# Designing a minibinder for a zinc ribbon domain-containing protein

The target is a zinc ribbon domain-containing protein from Coriobacteriia.

Target sequence: MNEITTEERLRIVEELNRTANDSLGGDSLQRALARITGAEDTSWRGVMRRVAELAYRPTTQVQVAPDGKYHCFACGHDGKTDPTCGLNYCEQCGAEVTN

Starting minibinder: QHPSFNLRLLLNAIRRRRRRKLANRLINKIGRIIEEVAEEESDDDEAMEKVVEKMSDEEKKEAIRVMIFIIFGN

Predicted complex (target, then binder):
Amino acid sequence: MNEITTEERLRIVEELNRTANDSLGGDSLQRALARITGAEDTSWRGVMRRVAELAYRPTTQVQVAPDGKYHCFACGHDGKTDPTCGLNYCEQCGAEVTN
Amino acid sequence: QHPSFNLRLLLNAIRRRRRRKLANRLINKIGRIIEEVAEEESDDDEAMEKVVEKMSDEEKKEAIRVMIFIIFGN
Repeated sequence: MNEITTEERLRIVEELNRTANDSLGGDSLQRALARITGAEDTSWRGVMRRVAELAYRPTTQVQVAPDGKYHCFACGHDGKTDPTCGLNYCEQCGAEVTN
Repeated sequence: QHPSFNLRLLLNAIRRRRRRKLANRLINKIGRIIEEVAEEESDDDEAMEKVVEKMSDEEKKEAIRVMIFIIFGN
């Protein structure tokens, strides 16, 4: 099972932002979105499925230490956050933190 | 899991983002059009064609910005 990483989401978001600021370059919206998101099925249904996959985030719970270190119980990643700001998602697997 | 619910997943993601003060006229308009078309049409492709048909170039660029926010949450 392939999980969509935060890094992949960032790459896709950067390309989407470039397209919105520059131009579609003669591509239809459908084709531009299919190319950027990596949809295998380039129909509108396929593009929308891919966008939904990118937007979907599984949930996780984390343990955040006083120094900001945290452990994601969904993927096992150990990361660091500002303990005063809270953590919205795991930087490795992208799971949404619910605790 | 089933492809027939992809449009509903997108609508739910839009609704979640609106609660985080991302609500603006374009987000609300896109959400309303999708809901109206989804109620009348069962084919997700046809629903999106109707939404895009109503959009100007500026609205298309703004829709991309909304998708960025939906995907990443910023």

All structures and binding effects here are model predictions, and experiments might show something different.

## Helix 4 and its neighbors

Round 1 makes D45→Y in binder helix 3, with K61→I, R65→L and I70→M in helix 4. The starting design, our first working design, has no reliable placement on the target, so these residues have no known partners. The variant is predicted to lose affinity. Its placement is also uncertain, leaving no contacts to explain the loss.

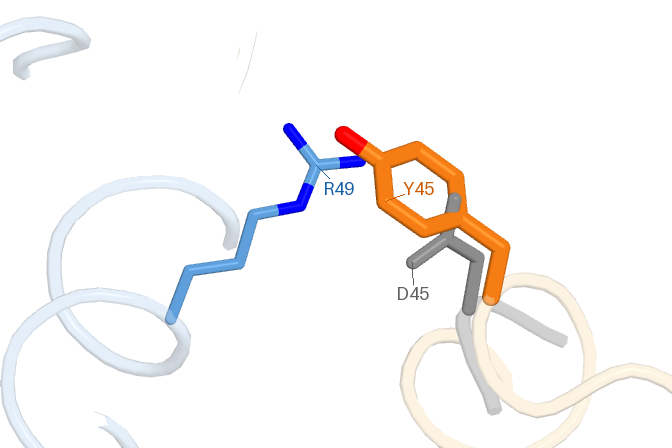
D45→Y near target R49, with the old binder laid onto the new pose; close-ups show old side chains in gray, new ones in orange and target residues in blue. In every panel, a dashed line is a polar contact in that particular model; only those that persist from model to model count as bonds in the text.

Round 2 tries M48→V in helix 3, with K61→E, I68→F and F72→L in helix 4. If these mutations go ahead, the working design is expected to remain the better binder. Again, no dependable binding geometry emerges.

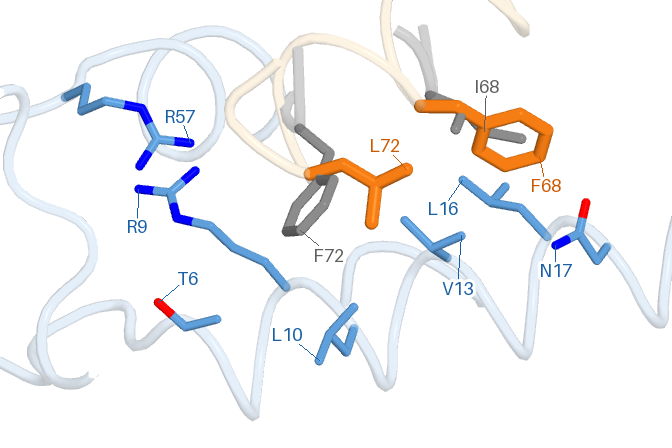
I68→F and F72→L with target residues including R9, V13, L16 and N17.

Round 3 pairs R16→Y and R17→D in helix 1 with K61→M and I70→W in helix 4. Relative to the working design, predicted binding deteriorates. The set removes positive charge, but without a settled pose we cannot say whether that matters.

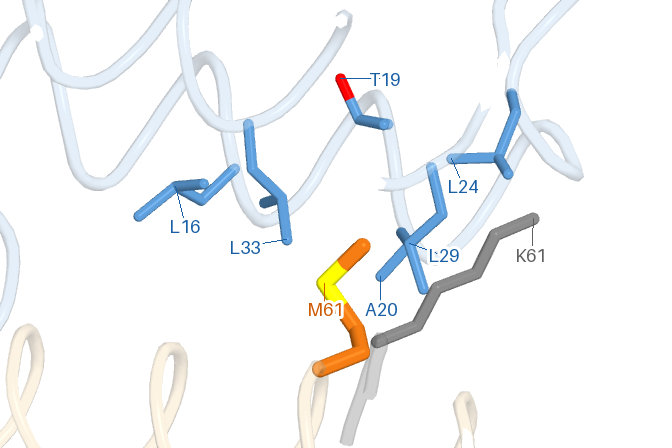
K61→M near target T19, A20 and L24, with the old binder laid onto the new pose.

Round 4 makes R16→I, K61→I, I68→D and F72→Y in the same two helices. The prediction flags little or no effect on affinity. The variant still has no clear docking position, and we stay with the starting sequence.

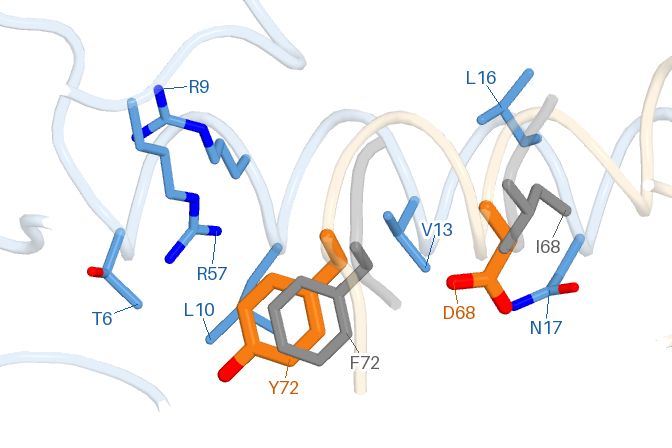
F72→Y and I68→D with target R9, V13, L16 and N17.

Round 5 combines D43→E in the loop before helix 3, E49→S within that helix, and K61→Y and I68→N in helix 4. Against the target, this form is predicted to perform on a par with the working design. Its pose is equally unresolved, and it is not kept.

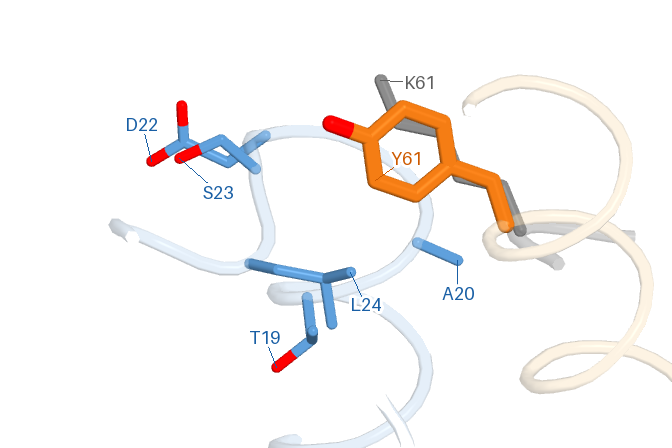
K61→Y beside target T19, A20, D22, S23 and L24.

## Helices 1 and 3 and the surface around target M48

Round 6 makes F5→R and L9→F in helix 1, and D45→N and E46→K in helix 3, all at positions without established partners. Following these mutations, the complex shows greatly improved predicted binding, and all four enter the working design.

There is now a pose to read. Binder F9 lies against target M48 and A52, a good nonpolar match for a phenyl ring. Binder N45 hydrogen-bonds to the backbone of target W44 and R45 and rests against R45. Asparagine can donate hydrogen bonds through its side chain, which aspartate normally cannot, and this may help here. Binder R5 and K46 make no lasting contact, though no single mutation can be given the credit.

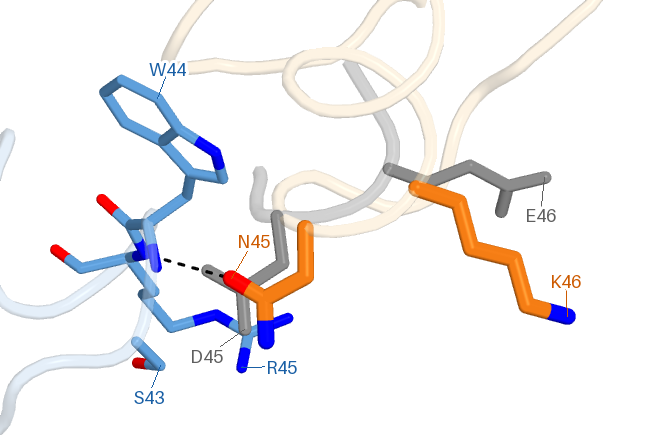
D45→N and E46→K beside target S43, W44 and R45.

Round 7 tries N6→F and F9→L in helix 1, A23→R in a loop, and E49→D in helix 3. Binder N6 touches target M48, and F9 touches both M48 and A52. Binder E49 grazes target W44, while A23 has no regular partner. The variant is expected to lose much of its affinity.

The binder shifts. Its F6 meets target M48, R49 and A52, its L9 moves to Y56, and its D49 forms a salt bridge with R45. However, binder D44 loses its own salt bridge to R45, N45 exchanges the R45 backbone for R49, and binder M48 leaves target W44. The new contacts apparently cannot replace the original arrangement.

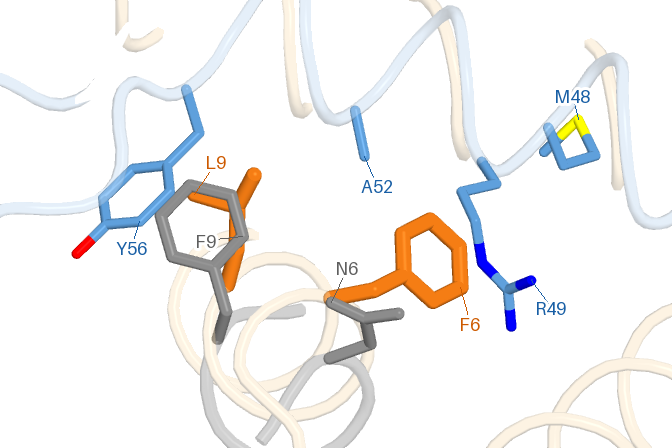
N6→F and F9→L near target M48, R49, A52 and Y56, with the old binder laid onto the new pose.

## The hydrophobic face and its edges

Round 8 combines L10→F in helix 1 with A63→T, M67→I and I71→V in helix 4. Binder L10 contacts target M48, A63 brushes L29, M67 spans L33, M48 and V51, and I71 meets L54. If this set goes ahead, the working design is predicted to be by far the better binder.

The pose moves again. Binder T63 sits on target L29, and V71 touches R9 and L54. Binder I67 retains L33 and V51, but positions 6, 9, 10 and 67 all lose target M48. Uncovering that hydrophobic side chain is a plausible cause.

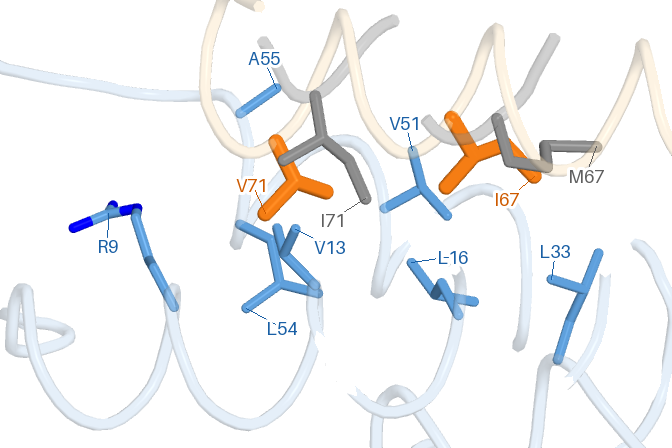
I71→V and M67→I with target residues including R9, L33, V51 and L54.

Round 9 makes F9→M, I27→S, E49→S and F72→E, one in each helix. Binder F9 covers target M48 and A52, I27 has no regular partner, E49 skims W44, and F72 lies against target R9, L10 and V13. Relative to the working design, predicted binding improves greatly, so all four are carried forward.

Binder M9 keeps target M48, E72 keeps only V13, and I71 gains V51. Binder S27 stays clear of the target, and S49 still only skims W44. Flexible methionine may fit more easily, and glutamate may suit the positive surroundings of target R9 and R57, although no salt bridge appears. With the mutated residues touching less than before, contacts explain little of this gain.

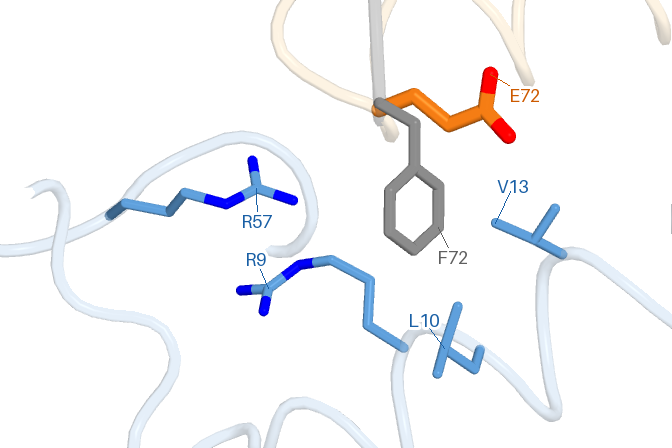
F72→E with target R9, L10, V13 and R57.

Round 10 tries L10→M, D44→S, K60→Q and I71→V. Binder L10 now has no consistent partner, D44 forms the salt bridge with target R45, and K60 leans on L29. Binder I71 fits against target R9, V51 and L54 while its backbone hydrogen-bonds to R57. The prediction flags a large affinity loss.

The variant has no reliable pose. Serine cannot form the salt bridge, and valine offers less nonpolar surface than isoleucine, so either could contribute.

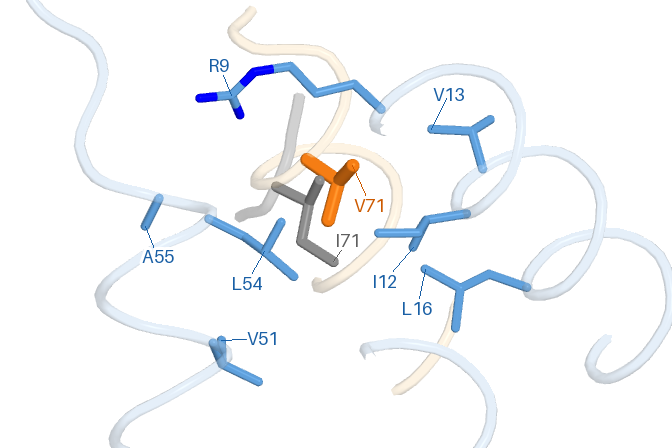
I71→V among target R9, V13, V51, L54 and A55.

Round 11 stays within helix 4, making I64→F, R65→K, I68→Y and I70→F. Binder I64 nests among target L16, T19, A20 and L29, and R65 touches A20 and hydrogen-bonds to its backbone. Binder I68 meets target L16 and N17, and I70 meets V51. This form is computed to bind far worse than the working design.

Its placement becomes uncertain. Three aromatic rings may be too bulky for a surface that accommodates isoleucines, and lysine may not reproduce arginine's hydrogen bond.

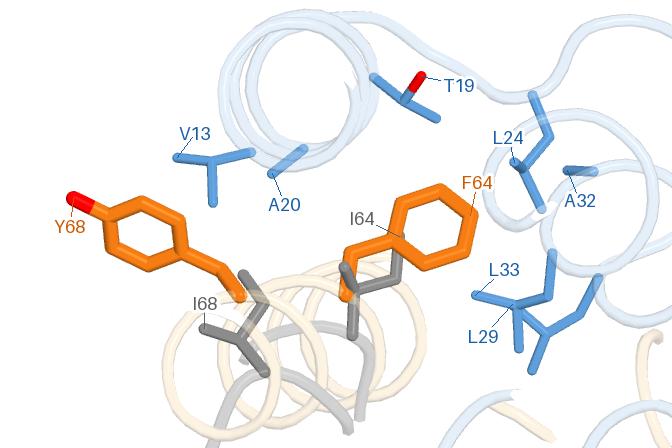
I64→F and I68→Y with target residues including V13, T19, A20 and L29.

Round 12 makes N6→A in helix 1, A38→G in helix 2, and E72→Q and G73→N at the C-terminal end. Binder N6 contacts target M48, A38 has no stable partner, E72 contacts V13, and G73 lightly touches R57. Following these mutations, the complex shows severely impaired predicted binding.

Binder A6 and Q72 keep the same partners, while G38 and N73 make no lasting contact. The unmutated I71, however, loses target V51 and its backbone hydrogen bond to R57. Perhaps the helix end needs glycine's conformational freedom or glutamate's charge to seat I71. Glycine at position 38 could also destabilize helix 2.

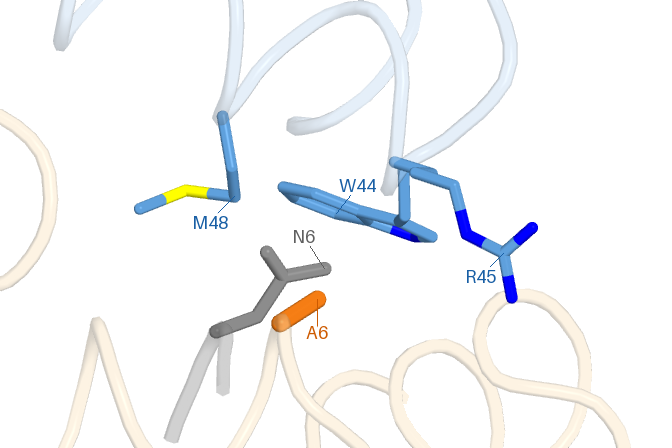
N6→A beside target W44, R45 and M48.

## Contacts around target W44, R45 and A20

Round 13 combines D43→T, D44→E, I64→W and M67→Q. Binder D43 grazes target R45, with which D44 forms its salt bridge. Binder I64 occupies the patch around target L16 and L29, and M67 reaches L33, M48 and V51. The variant is predicted to lose a great deal of affinity.

No dependable pose remains. Tryptophan may crowd position 64, as phenylalanine may have done, and glutamine brings a polar amide to a hydrophobic patch. Glutamate preserves the charge at 44 but changes its reach.

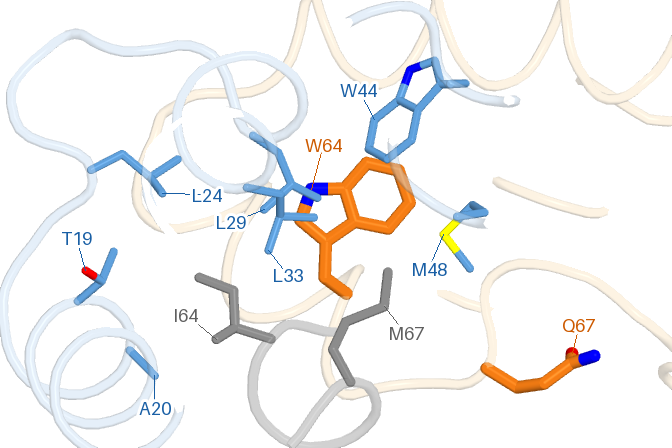
I64→W and M67→Q near target A20, L29, L33 and M48, with the variant laid onto the earlier design's pose.

Round 14 makes N45→D, V52→I, R65→L and M67→A. Binder N45 hydrogen-bonds to the backbone of target W44 and R45, and V52 touches L29 and W44. Binder R65 engages the A20 backbone, and M67 covers target L33, M48 and V51. If these go ahead, the working design is expected to remain much the stronger binder.

The variant cannot be placed with confidence. Aspartate and leucine lack the side-chain donors of the residues they replace, and alanine probably leaves a gap at 67.

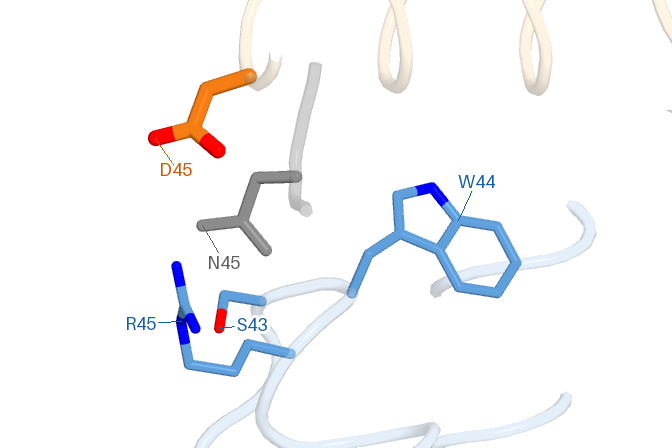
N45→D beside target S43, W44 and R45, with the variant laid onto the earlier design's pose.

Round 15 tries M9→K, M48→K, M67→Y and I71→S. Binder M9 rests on target M48, and binder M48 on target W44. Binder M67 and I71 cover the surface running from target L33 through V51 to L54. Relative to the working design, predicted binding deteriorates sharply.

Here too the pose is unresolved. Every mutation puts a charge or hydroxyl into a largely nonpolar contact, where shedding water is likely to be costly.

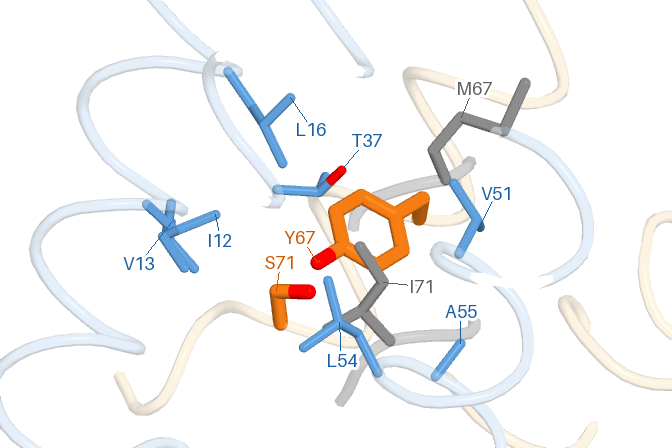
M67→Y and I71→S with target residues including L16, V51, L54 and A55.

Round 16 makes N6→Y, D43→G, M48→L and K61→R. Binder N6 touches target M48, D43 brushes R45, and binder M48 contacts W44. Binder K61 lies on target A20 and hydrogen-bonds to the D22 backbone. The prediction flags a large drop in affinity.

Binder R61 extends its hydrogen bonding to the backbone of target A20 and N21, L48 keeps W44, and G43 makes no regular contact. Binder Y6 moves to target A52 and E53, and L7 replaces M9 on target M48. Binder D44 and N45 lose their salt bridge and backbone hydrogen bond to target R45. As in round 7, an aromatic residue at 6 accompanies a weakened hold on R45, which may outweigh the added contacts.

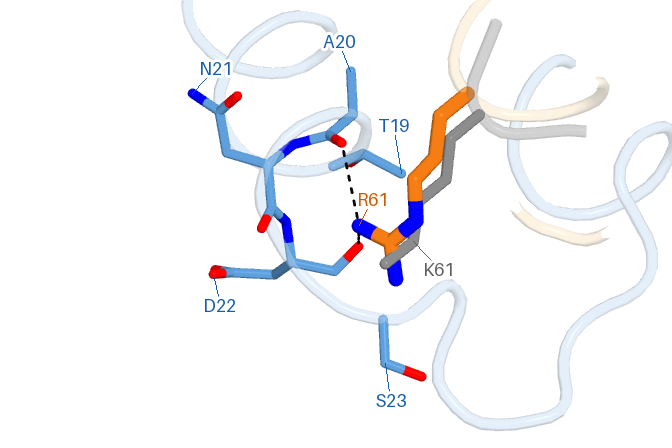
K61→R beside target T19, A20, N21, D22 and S23.

## What the target asks of a binder

The best design overall comes from round 9. It carries F5→R, L9→M, I27→S, D45→N, E46→K, E49→S and F72→E relative to the start, and is predicted to bind far better, with a confidently modelled interface.

Final sequence: QHPSRNLRMLLNAIRRRRRRKLANRLSNKIGRIIEEVAEEESDDNKAMSKVVEKMSDEEKKEAIRVMIFIIEGN

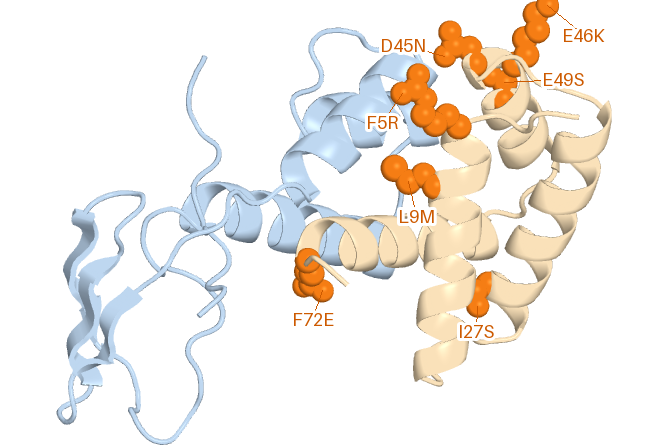
The final complex, with the target in pale blue, the binder in pale orange and side chains that differ from the start as orange spheres.

Because mutations always come in groups, preferences at single positions are inferences. The predictions favor an aliphatic face on binder helix 4: I64 and I68 around target L16, the long, flexible M67 across L33, M48 and V51, I70 on V51, and I71 against V51 and L54. Binder M9 and N6 cover target M48, while binder M48 and V52 cover W44.

Around that core, the predictions favor specific polar partners: binder D44 for the charge of target R45, N45 for the W44 and R45 backbone, and K61 and R65 for the backbone at D22 and A20. They also favor keeping binder E72 and G73, beside the hydrogen bond from the I71 backbone to target R57.

They argue against aromatic bulk at binder positions 6 and 64, shorter side chains at 71, polar or differently shaped replacements for M67, and lysines in the nonpolar contacts. Above all, they disfavor gaining new contacts at the cost of the hold on target R45 and M48.